# Tuning a nanobody against MazF

The starting design is a nanobody that sits against a helix, a strand and a loop of MazF, a bacterial mRNA interferase.

Target sequence: MSWRRFDIYLVNPEAALAEGHKGRPCVIVSPDEMNVQINTVIVAPLTTRGRAYPTRIPCHVAGKDSFIVLDQLRTVEKSRLTRRLGRLPQPSQVLLLEALAELFAE

Starting design: EVQLVESGGGLVQPGGSLTLSCAASGFDSNPLLMAWYRQAPGKKRELVAGISLSGTRFYMDSVKGRFTISRDNAKNSVYLQMNSLRAEDTAVYYCAAYGPRDDSYRFYWGQGTLVTVSS

This is the structural model for those sequences.
């Protein structure tokens, strides 16, 4: 099944597809129950720059060390997810969910 | 300074059991994640098991049902109960923790403890 939580995709820019820009890596954070039912997913972008915690979770993807940027969650249409780059390792999956829970706690 | 101190490694026969312990000190608050990794000769270091501050546990497939991870947040310690040991479990086992020190979160590593499973 495509578009699973914790999968990492290259996501095209919404307005710039015709400009030849390839997009940026993002991880799907929305639950699979949502992902199978509607045409959008919620993603967090990856960056190679920045400082750790509270909103930046470390991960290793495609041979590079990156951070998951939880302060930049976005809803994107599935058509913008062009290429699967991989899947978050389990330690990063756990840290991501812990940080999301803390971010939205009352 | 942050320190992770492992203990409990040794020589054990196939089918036997060992408990690894790791005591962490020097973090500003409890680590968000504590984990065990292992490295066999000629192989890359691999995750064995991990446990989050809230108690979520995860394991590599080959150790599920045989190994149990636990943590004591009051002591900042993590434990790995290893049962039904096999020769392929032979490796140096490293304690790892992700947590805060001096307003920065980092992974920290222990020195390793050798586990040898041999008949």
């Amino acid at each position: 099944m495509s578009w699973r939580r914790f999968d990492i995709y290259l996501v095209n820019p919404e307005a710039a597809l015709a400009e030849g820009h390839k997009g940026r890596p993002c991880v799907i954070v929305s639950p699979d129950e949502m992902n199978v039912q509607i045409n959008t997913v919620i993603v967090a972008p990856l960056t190679t720059r920045g400082r750790a915690y509270p909103t930046r979770i470390p991960c290793h993807v495609a041979g590079k060390d990156s951070f998951i940027v939880l302060d930049q969650l976005r809803t994107v249409e599935k058509s913008r997810l062009t290429r699967r780059l991989g899947r978050l390792p389990q330690p990063s999956q756990v840290l991501l969910l812990e940080a999301l829970a803390e971010l939205f706690a009352e | 300074e942050v320190q992770l101190v492992e203990s409990g490694g040794g020589l054990v026969q196939p089918g036997g059991s060992l408990t690894l312990s790791c005591a962490a000190s020097g973090f500003d608050s409890n680590p968000l994640l504590m984990a065990w990794y292992r490295q066999a000769p000629g192989k890359k270091r691999e995750l064995v098991a991990g446990i989050s501050l809230s108690g979520t546990r995860f394991y590599m497939d080959s150790v599920k049902g045989r190994f149990t991870i636990s943590r004591d947040n009051a002591k900042n310690s993590v434990y790995l109960q290893m049962n039904s040991l096999r020769a392929e479990d032979t490796a140096v086992y490293y304690c790892a923790a992700y947590g805060p020190r001096d307003d920065s979160y980092r992974f920290y590593w222990g020195q390793g403890t050798l586990v040898t499973v041999s008949s």

All structures and effects described here come from a structural model and, though plausible, have not been checked by experiment. Residues are numbered sequentially along each chain, not by an antibody scheme.

The binder's Leu33, Leu47 and Phe58 together cover Gln90, Pro91, Val94 and Leu95 on the target helix, while Ser52 and Ser54 in CDR2 hydrogen-bond to target Glu98. In CDR3, Tyr98 spans target Pro58 and Leu95, and Tyr105 rests on target Tyr53. Each variant makes swaps in the binder and is compared with the baseline, the best design so far.

## 1. Y98W/Y105I

Binder Tyr98 lies against target Pro58 and Leu95, and Tyr105 against target Tyr53. What if they become tryptophan and isoleucine?

Prediction: Computed binding goes down sharply, and the model finds no reliable placement for the binder. The bulkier ring at 98 or the missing ring at 105 could be responsible. The starting design remains the baseline.

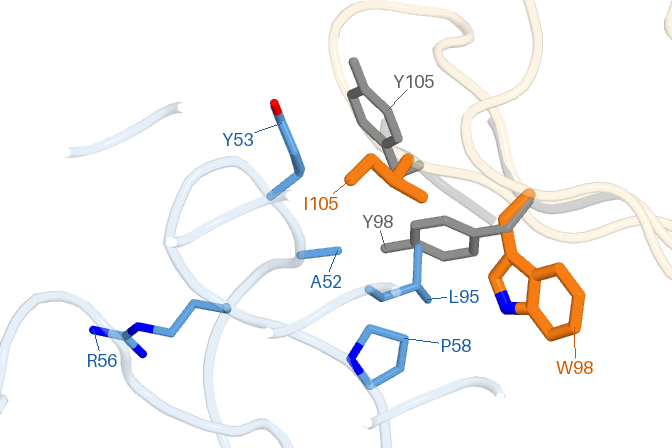
Y98W/Y105I is laid onto the earlier pose, with old side chains gray, new ones orange, and target Ala52, Tyr53, Arg56, Pro58 and Leu95 blue. Only one of the repeated predictions is pictured each time, with dashes for its possible hydrogen bonds; the text follows the consensus of the predictions, so the two can differ.

## 2. L33F/Y105M

Binder Leu33 touches target Pro91 and Leu95. How does phenylalanine fare there, with methionine replacing Tyr105 beside target Tyr53?

Prediction: This variant is predicted to bind far more weakly, with no dependable pose. A rigid ring may crowd the helix, or flexible methionine may replace tyrosine poorly.

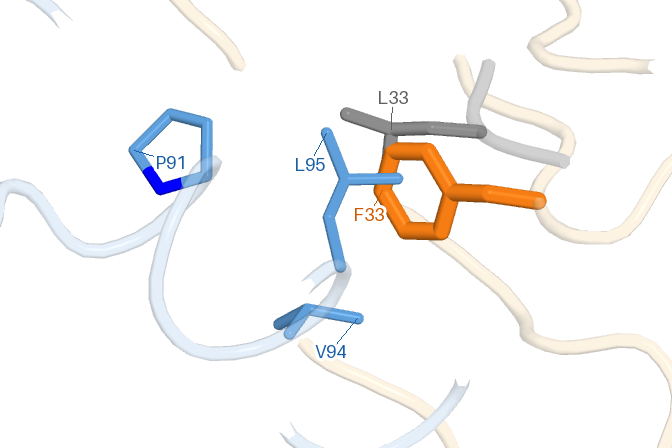
L33F is shown with target Pro91, Val94 and Leu95.

## 3. L33F/F107H

What if the same swap beside target Pro91 and Leu95 comes with histidine at binder Phe107, which grazes target Pro58?

Prediction: The predicted effect is strongly negative, and the pose is again uncertain. Two losses sharing L33F suggest limited room there, although neither isolates it.

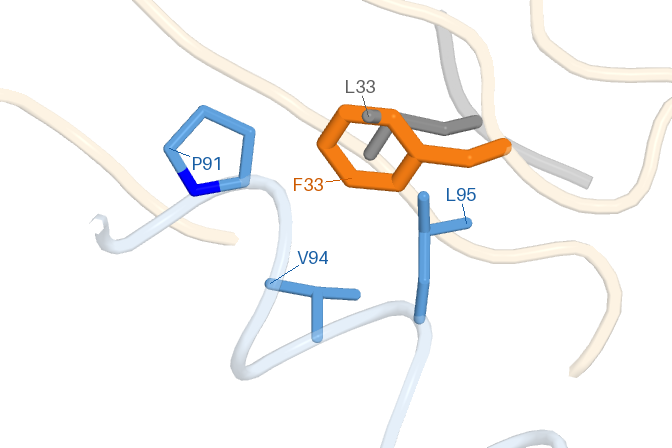
L33F appears beside target Pro91, Val94 and Leu95.

## 4. F58Y/Y105W

Binder Phe58 covers target Gln90, Pro91 and Val94, while Tyr105 meets target Tyr53. What happens when both grow but stay aromatic?

Prediction: The pair is expected to hurt badly, leaving no trustworthy pose. Aromatic character alone seems insufficient, perhaps because the added hydroxyl or larger ring does not fit.

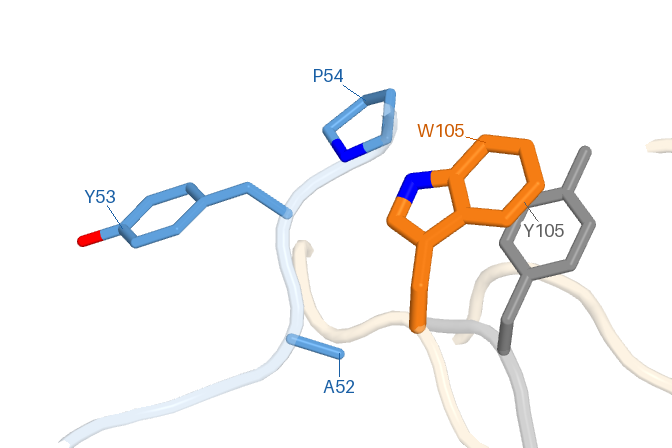
Y105W is shown with target Ala52, Tyr53 and Pro54.

## 5. S54R/D103G

Binder Ser54 hydrogen-bonds to target Glu98, while Asp103 makes no lasting contact. What do arginine and glycine do in their places?

Prediction: The variant is predicted to bind more tightly and becomes the baseline. Arg54 lies against target Glu98 and forms a salt bridge with Glu102. A long, positive side chain plausibly suits these acidic residues, one helical turn apart, though D103G may also contribute.

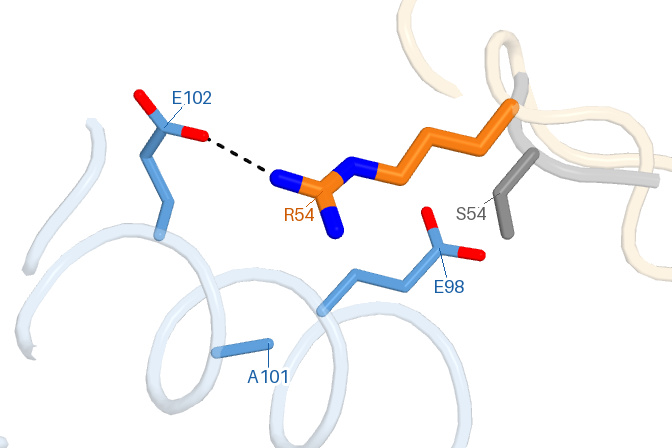
S54R is shown with target Glu98, Ala101 and Glu102.

## 6. D28T/G103D

Neither Asp28 nor Gly103 of the binder touches the target steadily. What follows from threonine at 28 and a return to aspartate at 103?

Prediction: Computed binding is about unchanged, and the baseline stays. Neither new residue engages the target. This suggests that the previous gain came mainly from Arg54, unless the two present swaps offset each other.

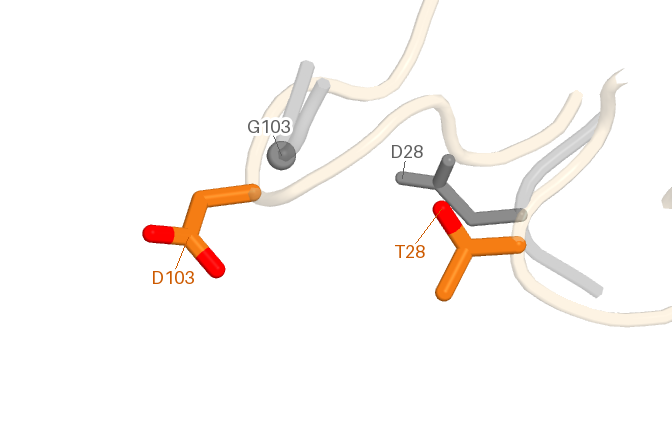
G103D and D28T are shown, with no target residue near enough to draw.

## 7. R54A/Y105D

Binder Arg54 contacts target Glu98 and Glu102, and Tyr105 now rests on target Pro54. How do alanine and aspartate compare?

Prediction: The design is predicted to bind much worse and cannot be placed reliably. Alanine cannot form the salt bridge, and aspartate offers a charge where a ring met proline, so both could cost something.

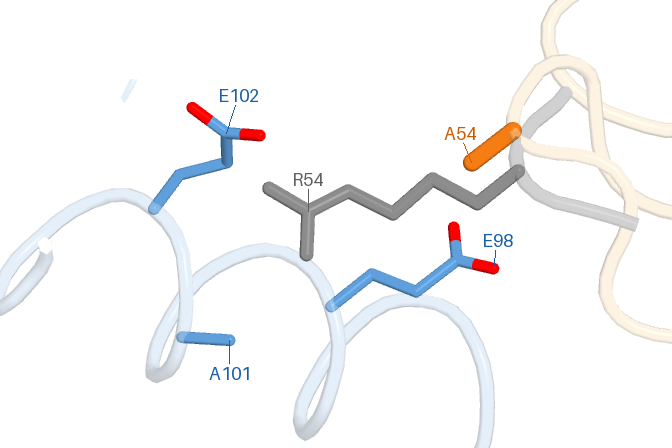
R54A appears with target Glu98, Ala101 and Glu102.

## 8. L53I/R54K

Binder Leu53 has no stable contact, while Arg54 leans on target Glu98 and pairs with Glu102. What comes of two conservative swaps?

Prediction: Computed binding goes up, and both swaps enter the baseline. Ile53 brushes target Glu98, and Lys54 stays against it without the salt bridge to Glu102. These contacts do not readily explain the gain.

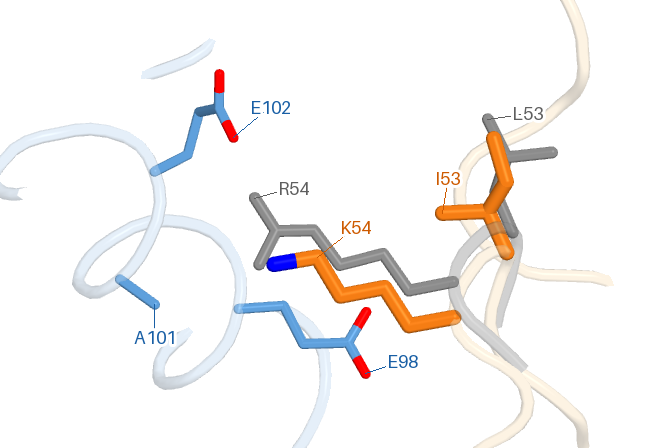
R54K and L53I are shown with target Glu98, Ala101 and Glu102.

## 9. L32R/F107D

Binder Leu32 grazes target Leu95, and Phe107 now sits against target Pro58. What if both become charged?

Prediction: The predicted effect is large and negative. Arg32 only skims target Arg56, Ile57 and Leu95, Asp107 makes no steady contact, and binder Tyr98 loses target Leu95. The charges probably disrupt a hydrophobic cluster.

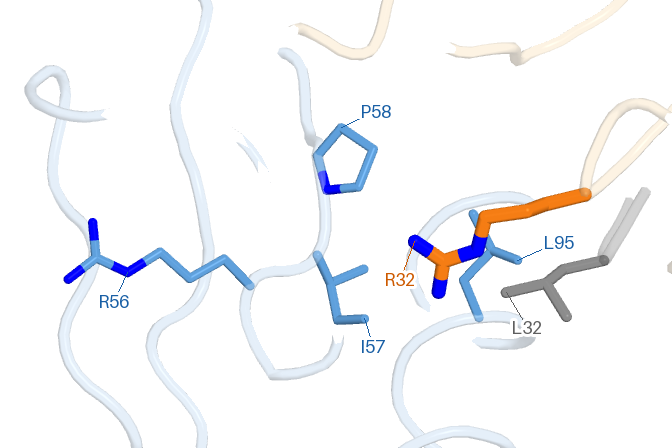
L32R is shown with target Arg56, Ile57, Pro58 and Leu95.

## 10. L32V/F58T

What about smaller residues at binder Leu32, at the edge of target Leu95, and Phe58, over target Gln90, Pro91 and Val94?

Prediction: Computed binding goes down steeply, and no convincing pose emerges. Threonine probably cannot cover the helix as a phenyl ring does, though valine may share the blame.

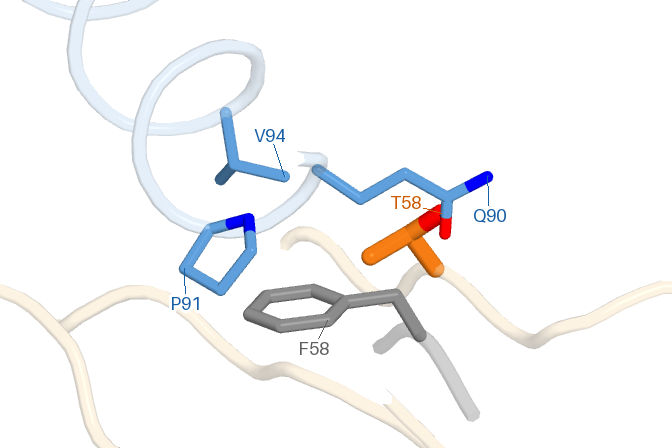
F58T appears with target Gln90, Pro91 and Val94.

## 11. P100I/R101A

Pro100 and Arg101 in the binder's CDR3 make no persistent target contact. How does the loop fare with isoleucine and alanine?

Prediction: This variant is predicted to bind more weakly. The new residues make no steady contact either, so the cause is unclear. Losing proline might loosen the loop that carries binder Tyr98 and Tyr105.

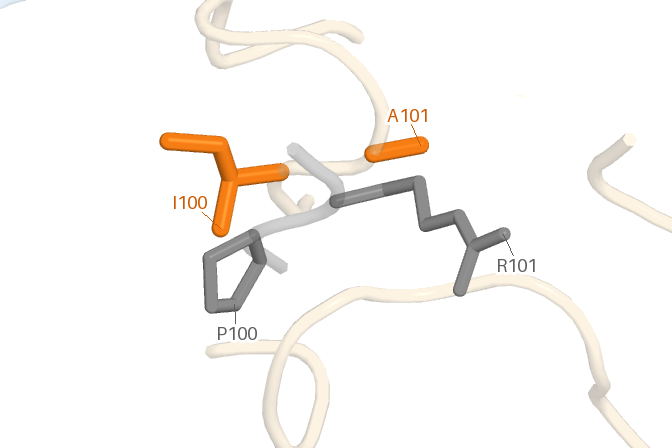
P100I/R101A is shown, with no target residue close enough to include.

## 12. I53H/F58L

Binder Ile53 brushes target Glu98, and Phe58 covers target Gln90, Pro91 and Val94. What happens with histidine and leucine?

Prediction: The swaps are expected to hurt greatly, and the binder's placement becomes uncertain. Position 58 may need a flat ring as well as hydrophobicity, but the effect of histidine cannot be separated out.

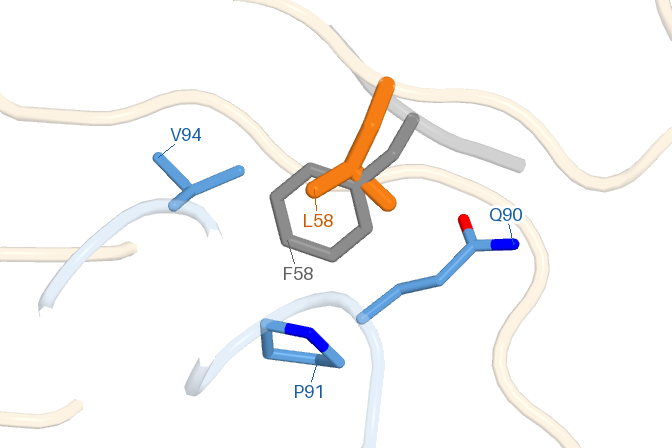
F58L is shown with target Gln90, Pro91 and Val94.

## 13. T56R/Y105D

Binder Thr56 touches target Val94 and hydrogen-bonds to Glu98, while Tyr105 meets target Pro54. What do arginine and aspartate bring?

Prediction: The design is predicted to bind far worse. Arg56 only grazes target Val94 and Glu98, and Asp105 just reaches target Ala52. A positive charge near glutamate may be no substitute for threonine's close fit, and the ring's packing at 105 is lost too.

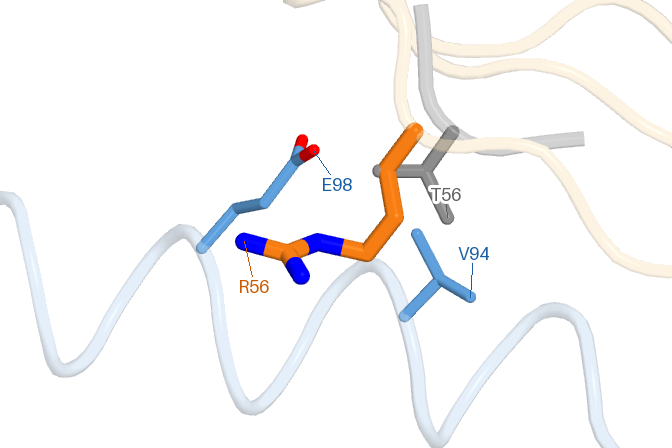
T56R appears with target Val94 and Glu98.

## 14. L32Y/Y98D

Binder Leu32 skims target Leu95, and Tyr98 spans target Pro58 and Leu95. What if 32 gains a ring while 98 becomes aspartate?

Prediction: Computed binding goes down a long way, with no credible pose. Burying a carboxylate against these nonpolar residues is probably costly, and tyrosine at 32 does not rescue the variant.

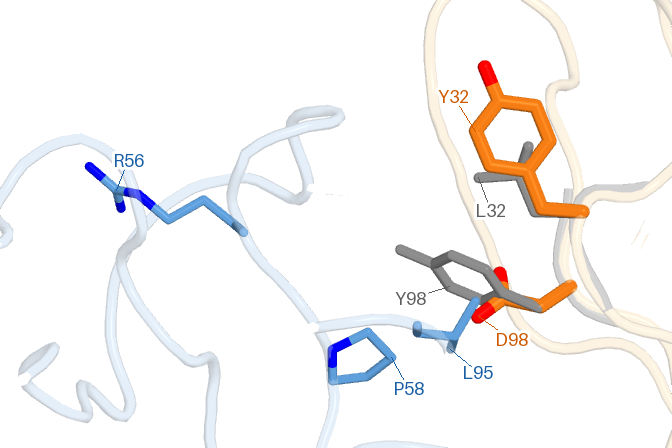
Y98D and L32Y are laid onto the earlier pose beside target Arg56, Pro58 and Leu95.

## 15. S52T/Y105L

Binder Ser52 hydrogen-bonds to target Glu98, and Tyr105 lies on target Pro54. How do threonine and leucine perform?

Prediction: The variant is predicted to bind much more weakly. Thr52 keeps the hydrogen bond and presses on target Glu98, while Leu105 meets target Ala52 instead of Pro54. Binder Leu47 gains target Gln90, but Phe107 loses target Pro58. The binder may shift, though the contacts hardly account for so large a loss.

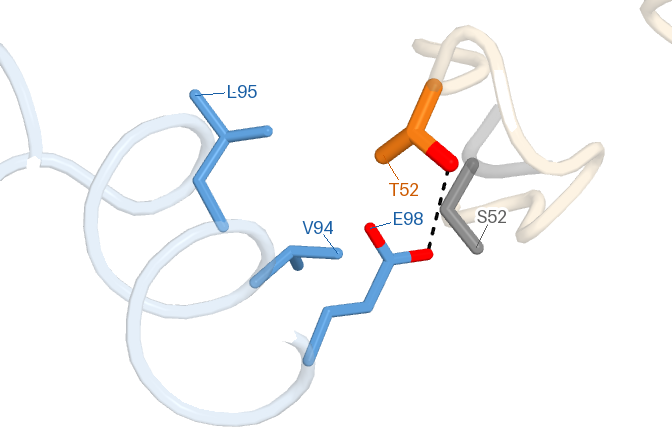
S52T is shown with target Val94, Leu95 and Glu98.

## 16. S52G/Y59D

What if binder Ser52, hydrogen-bonded to target Glu98, becomes glycine, while Tyr59, lightly touching target Gln90, becomes aspartate?

Prediction: The predicted effect is positive, and this becomes the baseline. Gly52 only grazes target Val94 and Glu98, but the backbones of binder Ile53 and Lys54 now hydrogen-bond to Glu98. Binder Leu33 gains target Val94, Phe107 loses target Pro58, and Asp59 still brushes target Gln90. Removing the serine side chain may let the loop close around the glutamate, although Y59D could contribute.

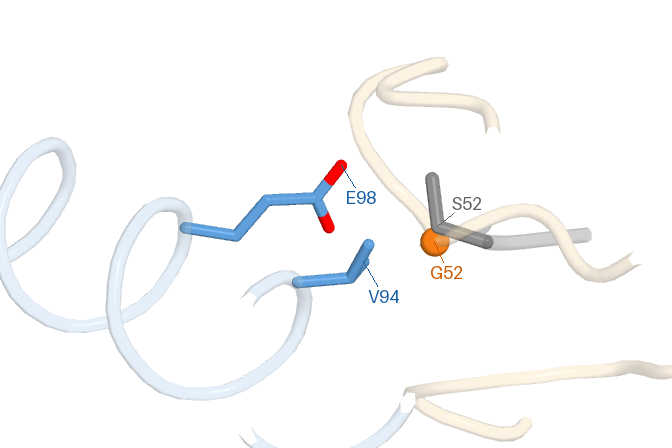
S52G is shown with target Val94 and Glu98.

## 17. L32R/Y105F

Binder Leu32 now skims target Leu95 and Glu98, and Tyr105 rests on target Ala52 and Pro54. What follows from arginine and phenylalanine?

Prediction: Computed binding goes down. Both new residues keep the same partners, so the contacts offer no explanation. The added charge or the missing hydroxyl might matter.

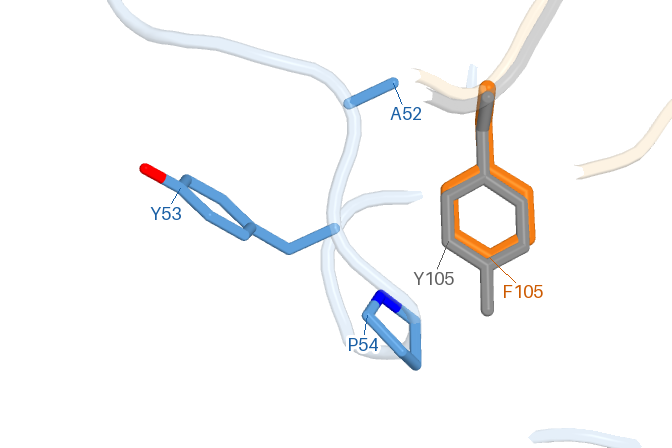
Y105F appears with target Ala52, Tyr53 and Pro54.

## 18. L32R/G52S

Binder Leu32 lightly touches target Leu95 and Glu98, as Gly52 does target Val94 and Glu98. What if arginine at 32 accompanies a return to serine?

Prediction: The pair is expected to hurt. Arg32 forms a salt bridge with target Glu102 and Ser52 bonds to target Glu98, but binder Ile53 and Lys54 lose their backbone bonds to Glu98. Lys54 also stops packing against Glu102. This supports the idea that glycine makes room for the backbone bonds, though L32R may carry its own cost.

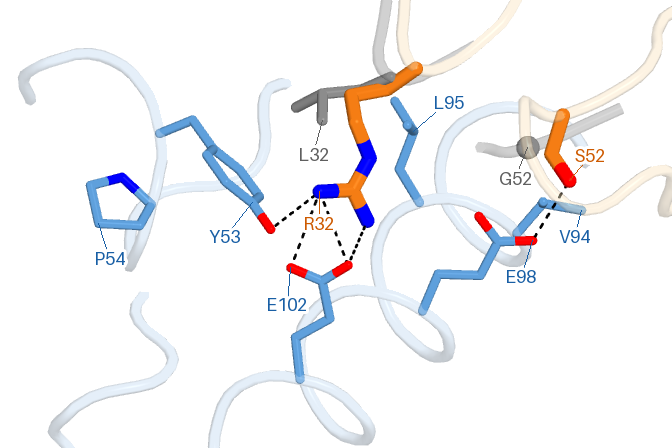
L32R/G52S is shown with target Tyr53, Pro54, Val94, Leu95, Glu98 and Glu102.

## 19. K54A/Y105D

Binder Lys54 now lies along target Glu98, Ala101 and Glu102, with a backbone bond to Glu98 and a salt bridge to Glu102. What if it becomes alanine while Tyr105, on target Ala52 and Pro54, becomes aspartate?

Prediction: The variant is predicted to bind far more weakly and has no reliable pose. Losing lysine's reach and charge may matter, but every variant containing Y105D fares badly, so alanine's share is unknown.

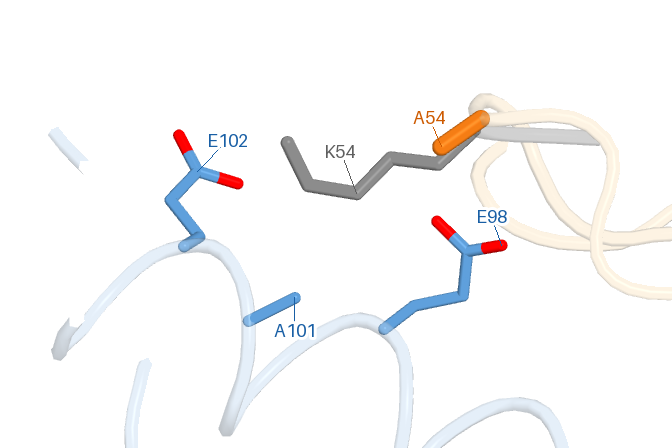
K54A appears with target Glu98, Ala101 and Glu102.

## What does MazF want from a binder?

The best design is variant 16, which carries S52G/L53I/S54K/Y59D/D103G relative to the start. It is predicted to bind far better than the starting design, with moderate confidence in the modelled interface.

Final design: EVQLVESGGGLVQPGGSLTLSCAASGFDSNPLLMAWYRQAPGKKRELVAGIGIKGTRFDMDSVKGRFTISRDNAKNSVYLQMNSLRAEDTAVYYCAAYGPRDGSYRFYWGQGTLVTVSS

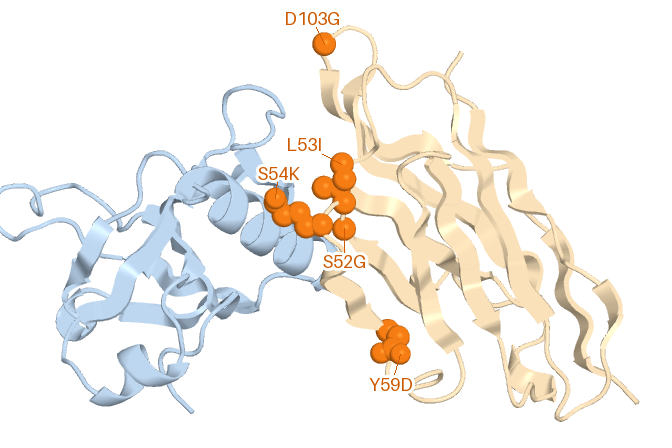
The final complex shows the target in pale blue and the binder in pale orange, with side chains that differ from the start as orange spheres.

The predictions favor a CDR2 loop that surrounds target Glu98, with backbone hydrogen bonds from binder residues 53 to 56 and another bond from the Thr56 side chain. Glycine at binder position 52 appears to make room for this arrangement, and a long, positive residue at 54 can reach target Glu102.

They also favor keeping the original nonpolar contacts: binder Leu33, Leu47 and Phe58 on the helix around target Pro91, Tyr98 across target Pro58 and Leu95, and Tyr105 on target Ala52 and Pro54. Every variant that alters binder position 32, 33, 58, 98 or 105 is predicted to bind worse, although paired swaps leave individual blame uncertain. The changes to avoid, by these predictions, are resizing those side chains and, above all, putting aspartate where an aromatic ring meets the target's prolines.